# Designing a minibinder against an AbiV family protein

Target, a bacterial AbiV family abortive infection protein: MNKSHFRHAINACLDNSESLLADAQMLEFSEPPATAFALAIIAQEESAKAFLLKLVDKDIIPWNELIWRAARDHKCKQLLVMVMDFLNPDWDEFMARDNEWYADRVDGLLPRPVADALNIFRHEKIGRWESHNSPWDDPPVYDPKAKKVARGFIDRWKQDQLYIAVGKDGAVAPRRTVTQAQFETEMERASRLSSVVKEMLEEECTERFDYKLVMEAFQMLFNSINSSIKENP

Starting design: MSEEELKETFQLLDDLIAKFQNLVDNADKIEDIELAKKRAANAFLSTQFEAGKPIFAAGENIDEYYDYVKEAFDVLKEFDRKIKQ

Backbone model:
């Protein structure tokens, strides 16, 4: 495995994220700021891809066909955004969380929304690509926020800003709009997610317990993904 | 958990509470509020994890751990209130 390729790819994704945010800023005064919002979401996805590649670079997860597919999957990247948002949260969102959210941790390690974003990413996305049946008769009850992202809430909202959906009857489908405040929220989130990866590149995060917690969760979840899956060059 | 491990674990939470109380006491003197917010959120999450890991592994003192975490967060709420005045 050539580590220099991953480090180059990580930096390219971060540079692209910054370029997309610069473009979004140029469009911020549109009414509504539809294209700017979509660019902010795409910038978040580029930072999430960089984050996933950094986990590969650190040997926390393997580089194989399944992880390569995850790096291209919009919903997988949007689930990773939830994990990165835990690592560098918005202050008002952080202060609005109640103590029950922090107390209701899976195995006492991660908050439930973050843990379930990871569980869905590993078991419901990647696990289904492995073509293995679920080991349980009924699906787990996942956190509503993680489930909403996994079902495409963010991805459809992004698409609604860029495309007109036409139904089978030829009618234009209703579109979810975006407000200036919603655009500003996602623009700011994109910047915070980029910072997560930059901290990982500078190794500042290697001694922080929240980063260690997330990296350990990835190691645990991907310890069972095995050698029958072809490694990418 | 040994008595020594338990003491060290709850000392982390006491130190966090003291750190946040210092933010409250000096809120009007903070030069870069946005940096202080980021550092406080990271400290809360990191210390909560570090102290929580041995508590949850042992399955003991969980209620007391949550009492300390709640106190730390309540001090942060006071900080938030002060910077929004």
């Amino acid at each position: 495995m050539n580590k220099s390729h991953f480090r180059h790819a990580i930096n390219a994704c971060l540079d692209n994220s910054e370029s997309l945010l610069a473009d979004a800023q140029m469009l911020e005064f549109s009414e509504p700021p539809a294209t700017a919002f979509a660019l902010a979401i795409i910038a978040q996805e580029e930072s999430a891809k960089a984050f996933l590649l950094k986990l590969v670079d650190k040997d926390i997860i393997p580089w194989n066909e399944l992880i390569w597919r995850a790096a291209r999957d919009h919903k997988c990247k949007q689930l990773l955004v939830m994990v990165m948002d835990f690592l560098n949260p918005d202050w008002d969102e952080f202060m609005a969380r109640d103590n029950e959210w922090y107390a209701d941790r899976v195995d006492g390690l991660l908050p439930r929304p973050v843990a379930d974003a990871l569980n869905i990413f590993r078991h419901e996305k990647i696990g289904r690509w492995e073509s293995h049946n679920s080991p349980w008769d009924d699906p787990p009850v996942y956190d509503p926020k993680a489930k909403k992202v996994a079902r495409g809430f963010i991805d459809r909202w992004k698409q609604d800003q860029l495309y007109i959906a036409v139904g089978k009857d030829g009618a234009v489908a209703p579109r979810r709009t975006v407000t200036q405040a919603q655009f500003e929220t996602e623009m700011e989130r994109a910047s915070r997610l980029s910072s997560v990866v930059k901290e990982m590149l500078e190794e500042e995060c290697t001694e922080r317990f929240d980063y260690k917690l997330v990296m350990e969760a990835f190691q645990m979840l991907f310890n069972s993904i095995n050698s029958s899956i072809k490694e990418n060059p | 958990m040994s008595e020594e491990e338990l003491k060290e674990t709850f000392q982390l939470l006491d130190d966090l509470i003291a750190k946040f109380q210092n933010l409250v006491d000096n809120a009007d003197k903070i030069e870069d509020i946005e940096l202080a917010k980021k550092r406080a959120a990271n400290a809360f999450l990191s210390t909560q994890f570090e102290a929580g890991k041995p508590i949850f592994a042992a399955g003991e003192n969980i209620d007391e751990y949550y009492d300390y975490v709640k106190e730390a967060f309540d001090v942060l709420k006071e900080f938030d209130r002060k910077i929004k005045q």

The binder's second and third helices lie across a largely hydrophobic patch formed by the target's F86, W91, F94, M95, Y102, L109 and F209, with charged residues around it. Residues numbered up to 85 below are the binder's; higher numbers are the target's. All structures and binding outcomes are computed, not measured. Each trial starts from the best design so far and is compared with it.

## 1. L45→Y/S46→A

This pair is predicted to be neutral and is not kept. In helix 2, tyrosine covers the target's F86 and F94 as leucine did, adding a hydrogen bond to R97. Alanine, like serine, touches F209.

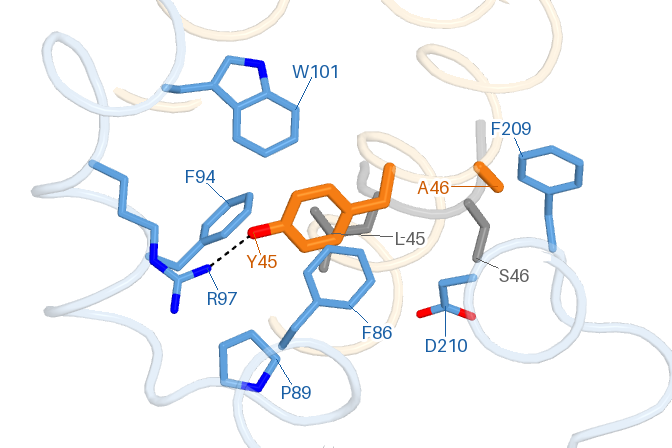
L45→Y/S46→A near F86, F94, R97 and F209, with old side chains gray, new ones orange and target residues blue. Only one of the repeated predictions is pictured each time, with dashes for its possible hydrogen bonds; the text counts only contacts that most of the models share.

## 2. A41→M/E50→Y

These changes are predicted to strengthen binding, and both carry forward. A41 touched only the target's F94, whereas methionine also reaches P89 and W91. Tyrosine rests against F209, which glutamate only grazed. Either could help by covering more hydrophobic surface.

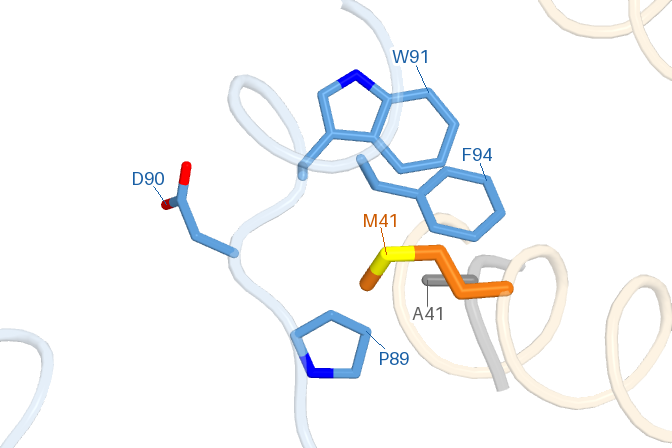
A41→M beside the target's P89, W91 and F94.

## 3. F79→L/D80→T

Predicted binding weakens sharply, so neither change stays. In helix 3, leucine loses phenylalanine's contact with the target's W91. Threonine still touches W91 and M95 but lacks aspartate's hydrogen bond to W91. The binder shifts, suggesting that this grip on the tryptophan helps position it.

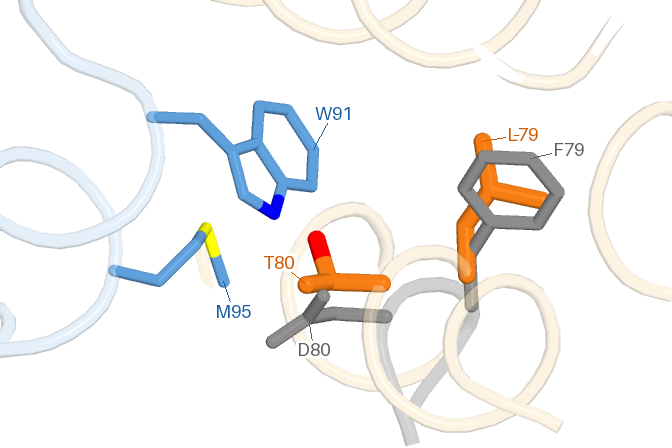
F79→L/D80→T near W91 and M95, with the old binder overlaid on the new pose.

## 4. K38→S/K84→P

The pair is predicted to be deleterious and is dropped. Serine removes a positive charge near the target's R208, while proline gives up K84's salt bridge with D92. That loss, or proline's poor fit in a helix, may outweigh any relief from repulsion.

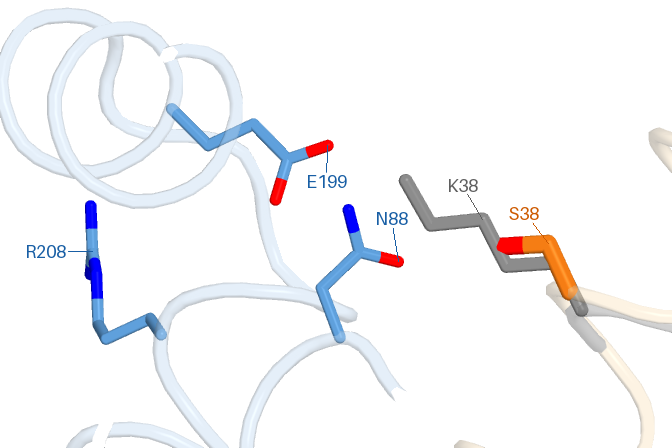
K38→S near the target's N88, E199 and R208.

## 5. L45→Q/K70→M

Binding is predicted to weaken, and the changes are discarded. Leucine touched the target's F86, F94 and W101; glutamine retains only F86. Methionine loses K70's contact with Y102 and merely brushes N99. Reduced packing at either position could be responsible.

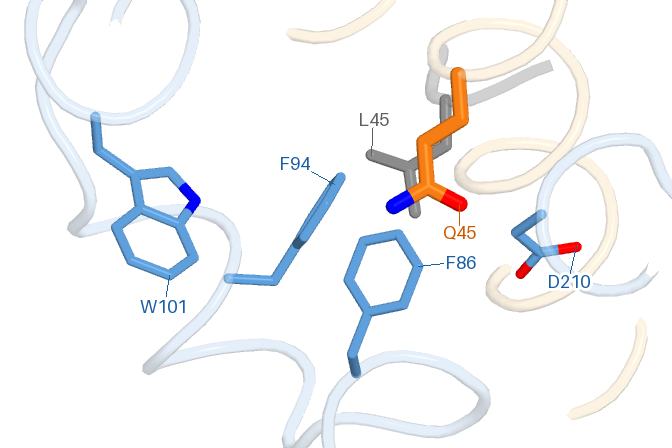
L45→Q with the target's F86, F94 and W101.

## 6. A40→R/K70→R

This combination is predicted to be strongly deleterious and is set aside. A40 lay at the edge of the target's W91, and K70 against Y102. The new complex cannot be modelled reliably, so contacts offer no explanation, though arginine may be too bulky or too charged for position 40.

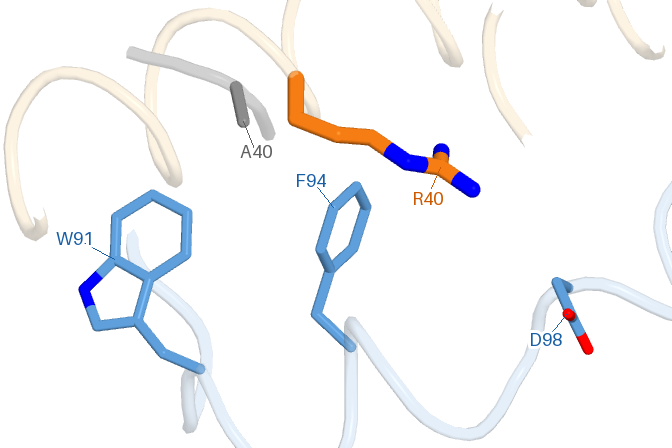
A40→R near the target's W91, F94 and D98.

## 7. Q48→E/Y66→L

The result is weaker predicted binding, and neither change is retained. Glutamate forms a salt bridge with the target's R105 and touches Y102, but loses glutamine's hydrogen bond to the W101 backbone. Leucine loses Y66's packing on Y102 and its hydrogen bond to that residue's backbone. The salt bridge apparently cannot compensate.

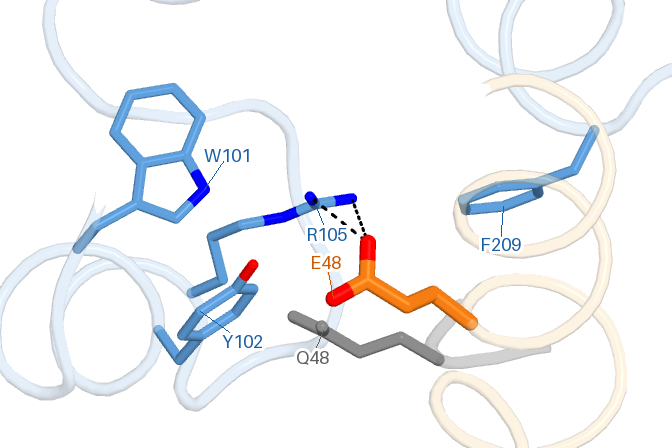
Q48→E among the target's W101, Y102 and R105.

## 8. S46→K/Q48→V

The pair is predicted to be beneficial and joins the best design so far. Lysine replaces serine against the target's F209, plausibly offering the ring more aliphatic surface. Valine gives up the hydrogen bond to W101 and only skims Y102, A103 and R105, while the binder's F44 and L45 switch from W101 to Y102. That hydrogen bond therefore seems dispensable, though neither change can be credited alone.

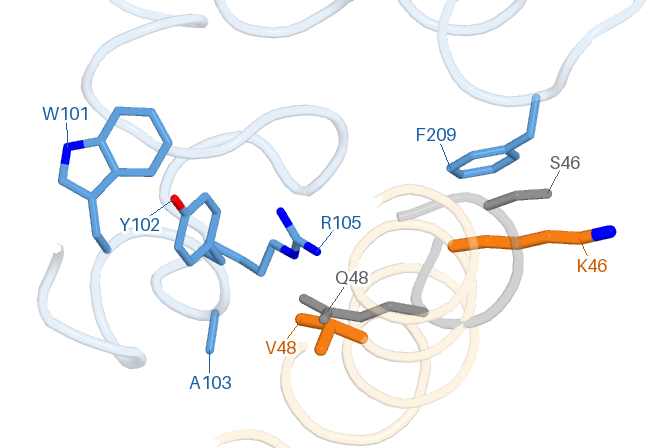
S46→K/Q48→V with the target's W101, Y102, R105 and F209.

## 9. A40→V/F56→Y

Predicted binding is essentially unchanged, so the pair is left out. Valine sits more fully against the target's W91 than alanine, but the binder's L76 loses that contact, perhaps an even trade. Tyrosine preserves F56's packing on R105 and adds a hydrogen bond to the A103 backbone.

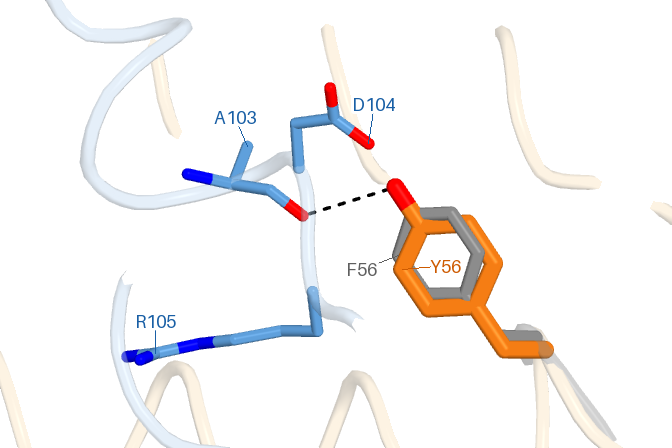
F56→Y beside the target's A103 and R105.

## 10. K46→N/K70→E

These changes are predicted to weaken binding and are not adopted. Asparagine touches the target's D210 in place of F209, and glutamate hardly reaches N99, where K70 rested. Both replacements shorten the side chain and remove a positive charge, which may matter on a surface with several acidic residues.

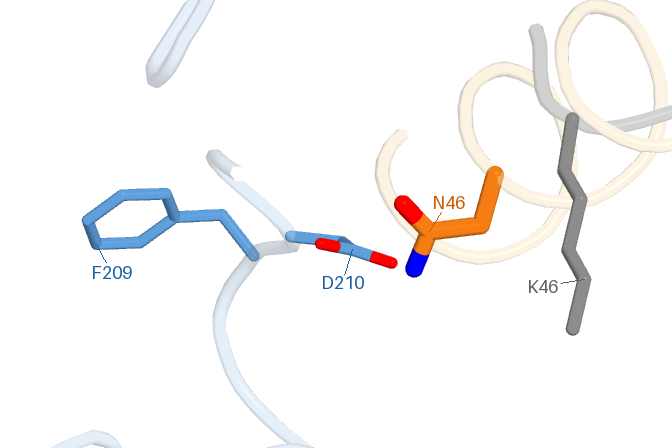
K46→N near the target's F209 and D210.

## 11. L45→I/Y65→F

The predicted effect is neutral, and the best design so far stands. Isoleucine keeps leucine's contacts with the target's F86 and F94, exchanging Y102 for W101. Phenylalanine loses Y65's contact with A103, which appears to matter little.

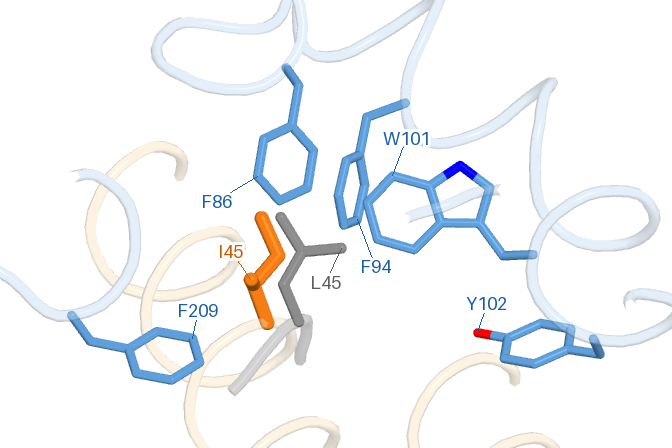
L45→I among the target's F86, F94, W101 and Y102.

## 12. N42→R/L45→K

Predicted binding strengthens, and both changes are kept. Lysine leaves the target's F94 and Y102, but packs on F86 and F209, hydrogen-bonds to the F86 backbone and forms a salt bridge with D210. Its greasy stem and charged tip seem suited to this boundary between aromatic and acidic surface. N42 only grazed R208 and D210, and arginine brings a like charge near R208, making K45 the likelier contributor.

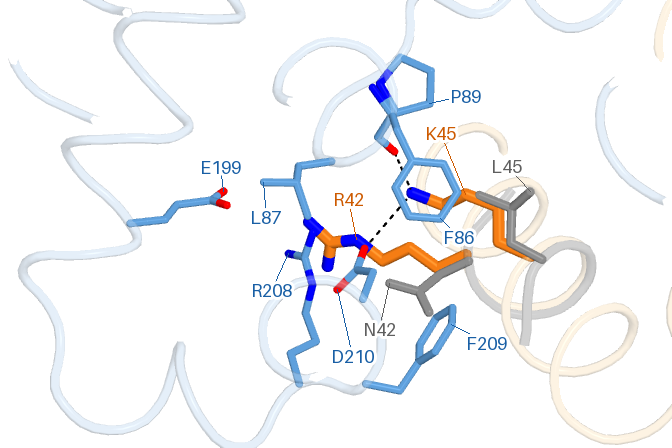
N42→R/L45→K with the target's F86, R208, F209 and D210.

## 13. R42→Q/Y65→F

This trial is predicted to be neutral, and its changes go no further. Glutamine removes the like charge near the target's R208 and hydrogen-bonds to D210. Phenylalanine loses Y65's faint contact with R105. Arginine thus seems unnecessary at position 42.

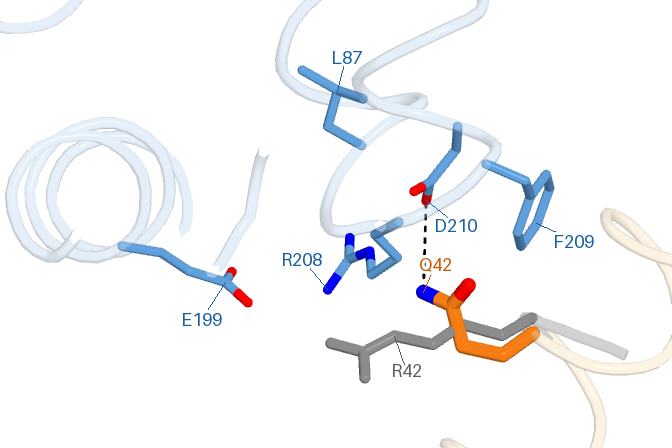
R42→Q near the target's R208 and D210.

## 14. K53→R/Y66→H

With predicted binding about the same, neither change is taken up. K53 had no stable contact, whereas arginine touches the target's L109 and forms a salt bridge with E216. Histidine packs on Y102 where tyrosine packed on A103. The contacts do not explain why the additions bring no gain.

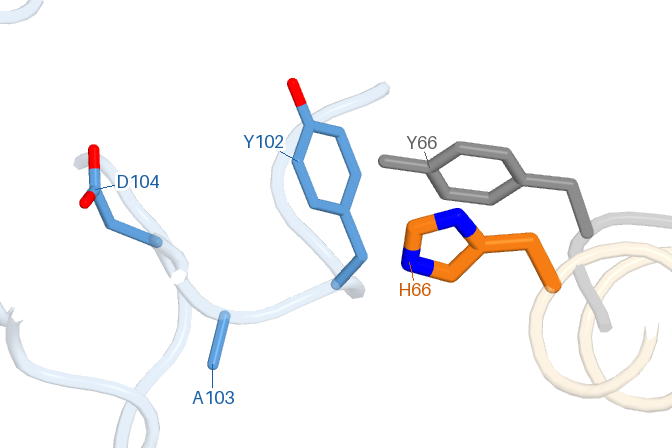
Y66→H beside the target's Y102 and A103.

## 15. K37→Q/R42→W

The changes are predicted to be neutral and are passed over. Glutamine lies against the target's W91 as lysine did, suggesting that charge is unimportant there. Tryptophan trades arginine's repulsion with R208 for packing on R208 and F209, with no net effect.

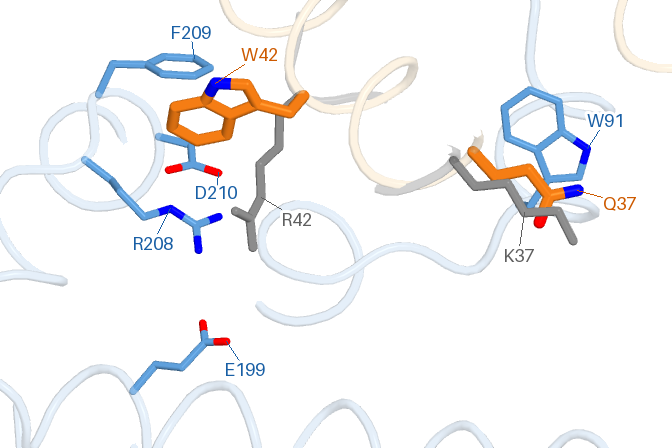
K37→Q/R42→W with the target's W91, R208 and F209.

## 16. R42→K/F56→G

This pair is predicted to be deleterious and is not carried forward. Lysine, like arginine, puts a positive charge near the target's R208. Glycine removes F56's packing on R105 and tends to destabilize helices. Since position 42 accepts quite different residues, glycine is the more probable cause.

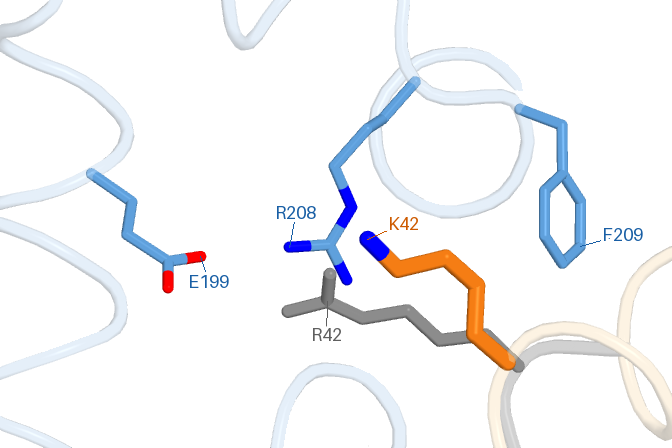
R42→K near the target's E199, R208 and F209.

## The final design

The best design overall comes from trial 12 and carries A41→M/N42→R/L45→K/S46→K/Q48→V/E50→Y. It is predicted to bind far more strongly than the start, with a confidently modelled interface, although Y50 is no longer among its main contacts.

Final sequence: MSEEELKETFQLLDDLIAKFQNLVDNADKIEDIELAKKRAMRAFKKTVFYAGKPIFAAGENIDEYYDYVKEAFDVLKEFDRKIKQ

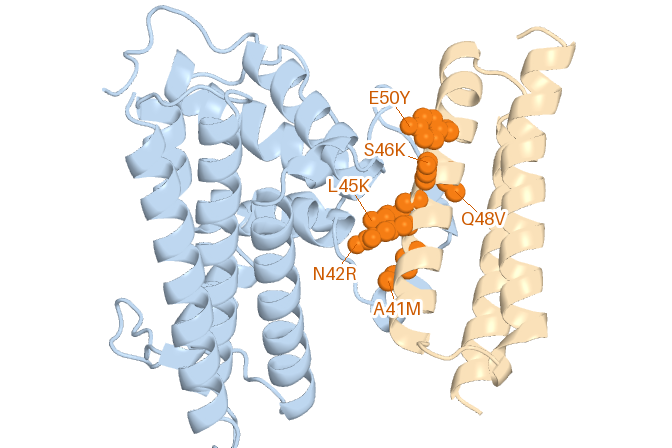
The final complex, with the target pale blue, the binder pale orange and side chains that differ from the start as orange spheres.

## What this target wants

The predictions favor hydrophobic coverage of the target's W91, F94 and M95 by the binder's M41, F44, F73, L76 and F79, with D80 hydrogen-bonding to W91 and K84 pairing with D92. Near F86, F209 and D210, they favor lysines at binder positions 45 and 46: both pack on aromatic rings, and K45 also reaches the acid. They support keeping aromatics at 49 and 56 against R105, an aromatic at 66, and valine at 48. Positions 37, 42 and 65 look tolerant, and extra hydrogen bonds or salt bridges do not reliably improve predicted binding.

The predictions argue most strongly against replacing F79 and D80 together, and against arginines at 40 and 70. Glycine at 56, proline at 84 and glutamate at 48 also look unfavorable, and every trial that replaces K70 weakens predicted binding. Because all changes come in pairs, these single-position preferences remain inferences.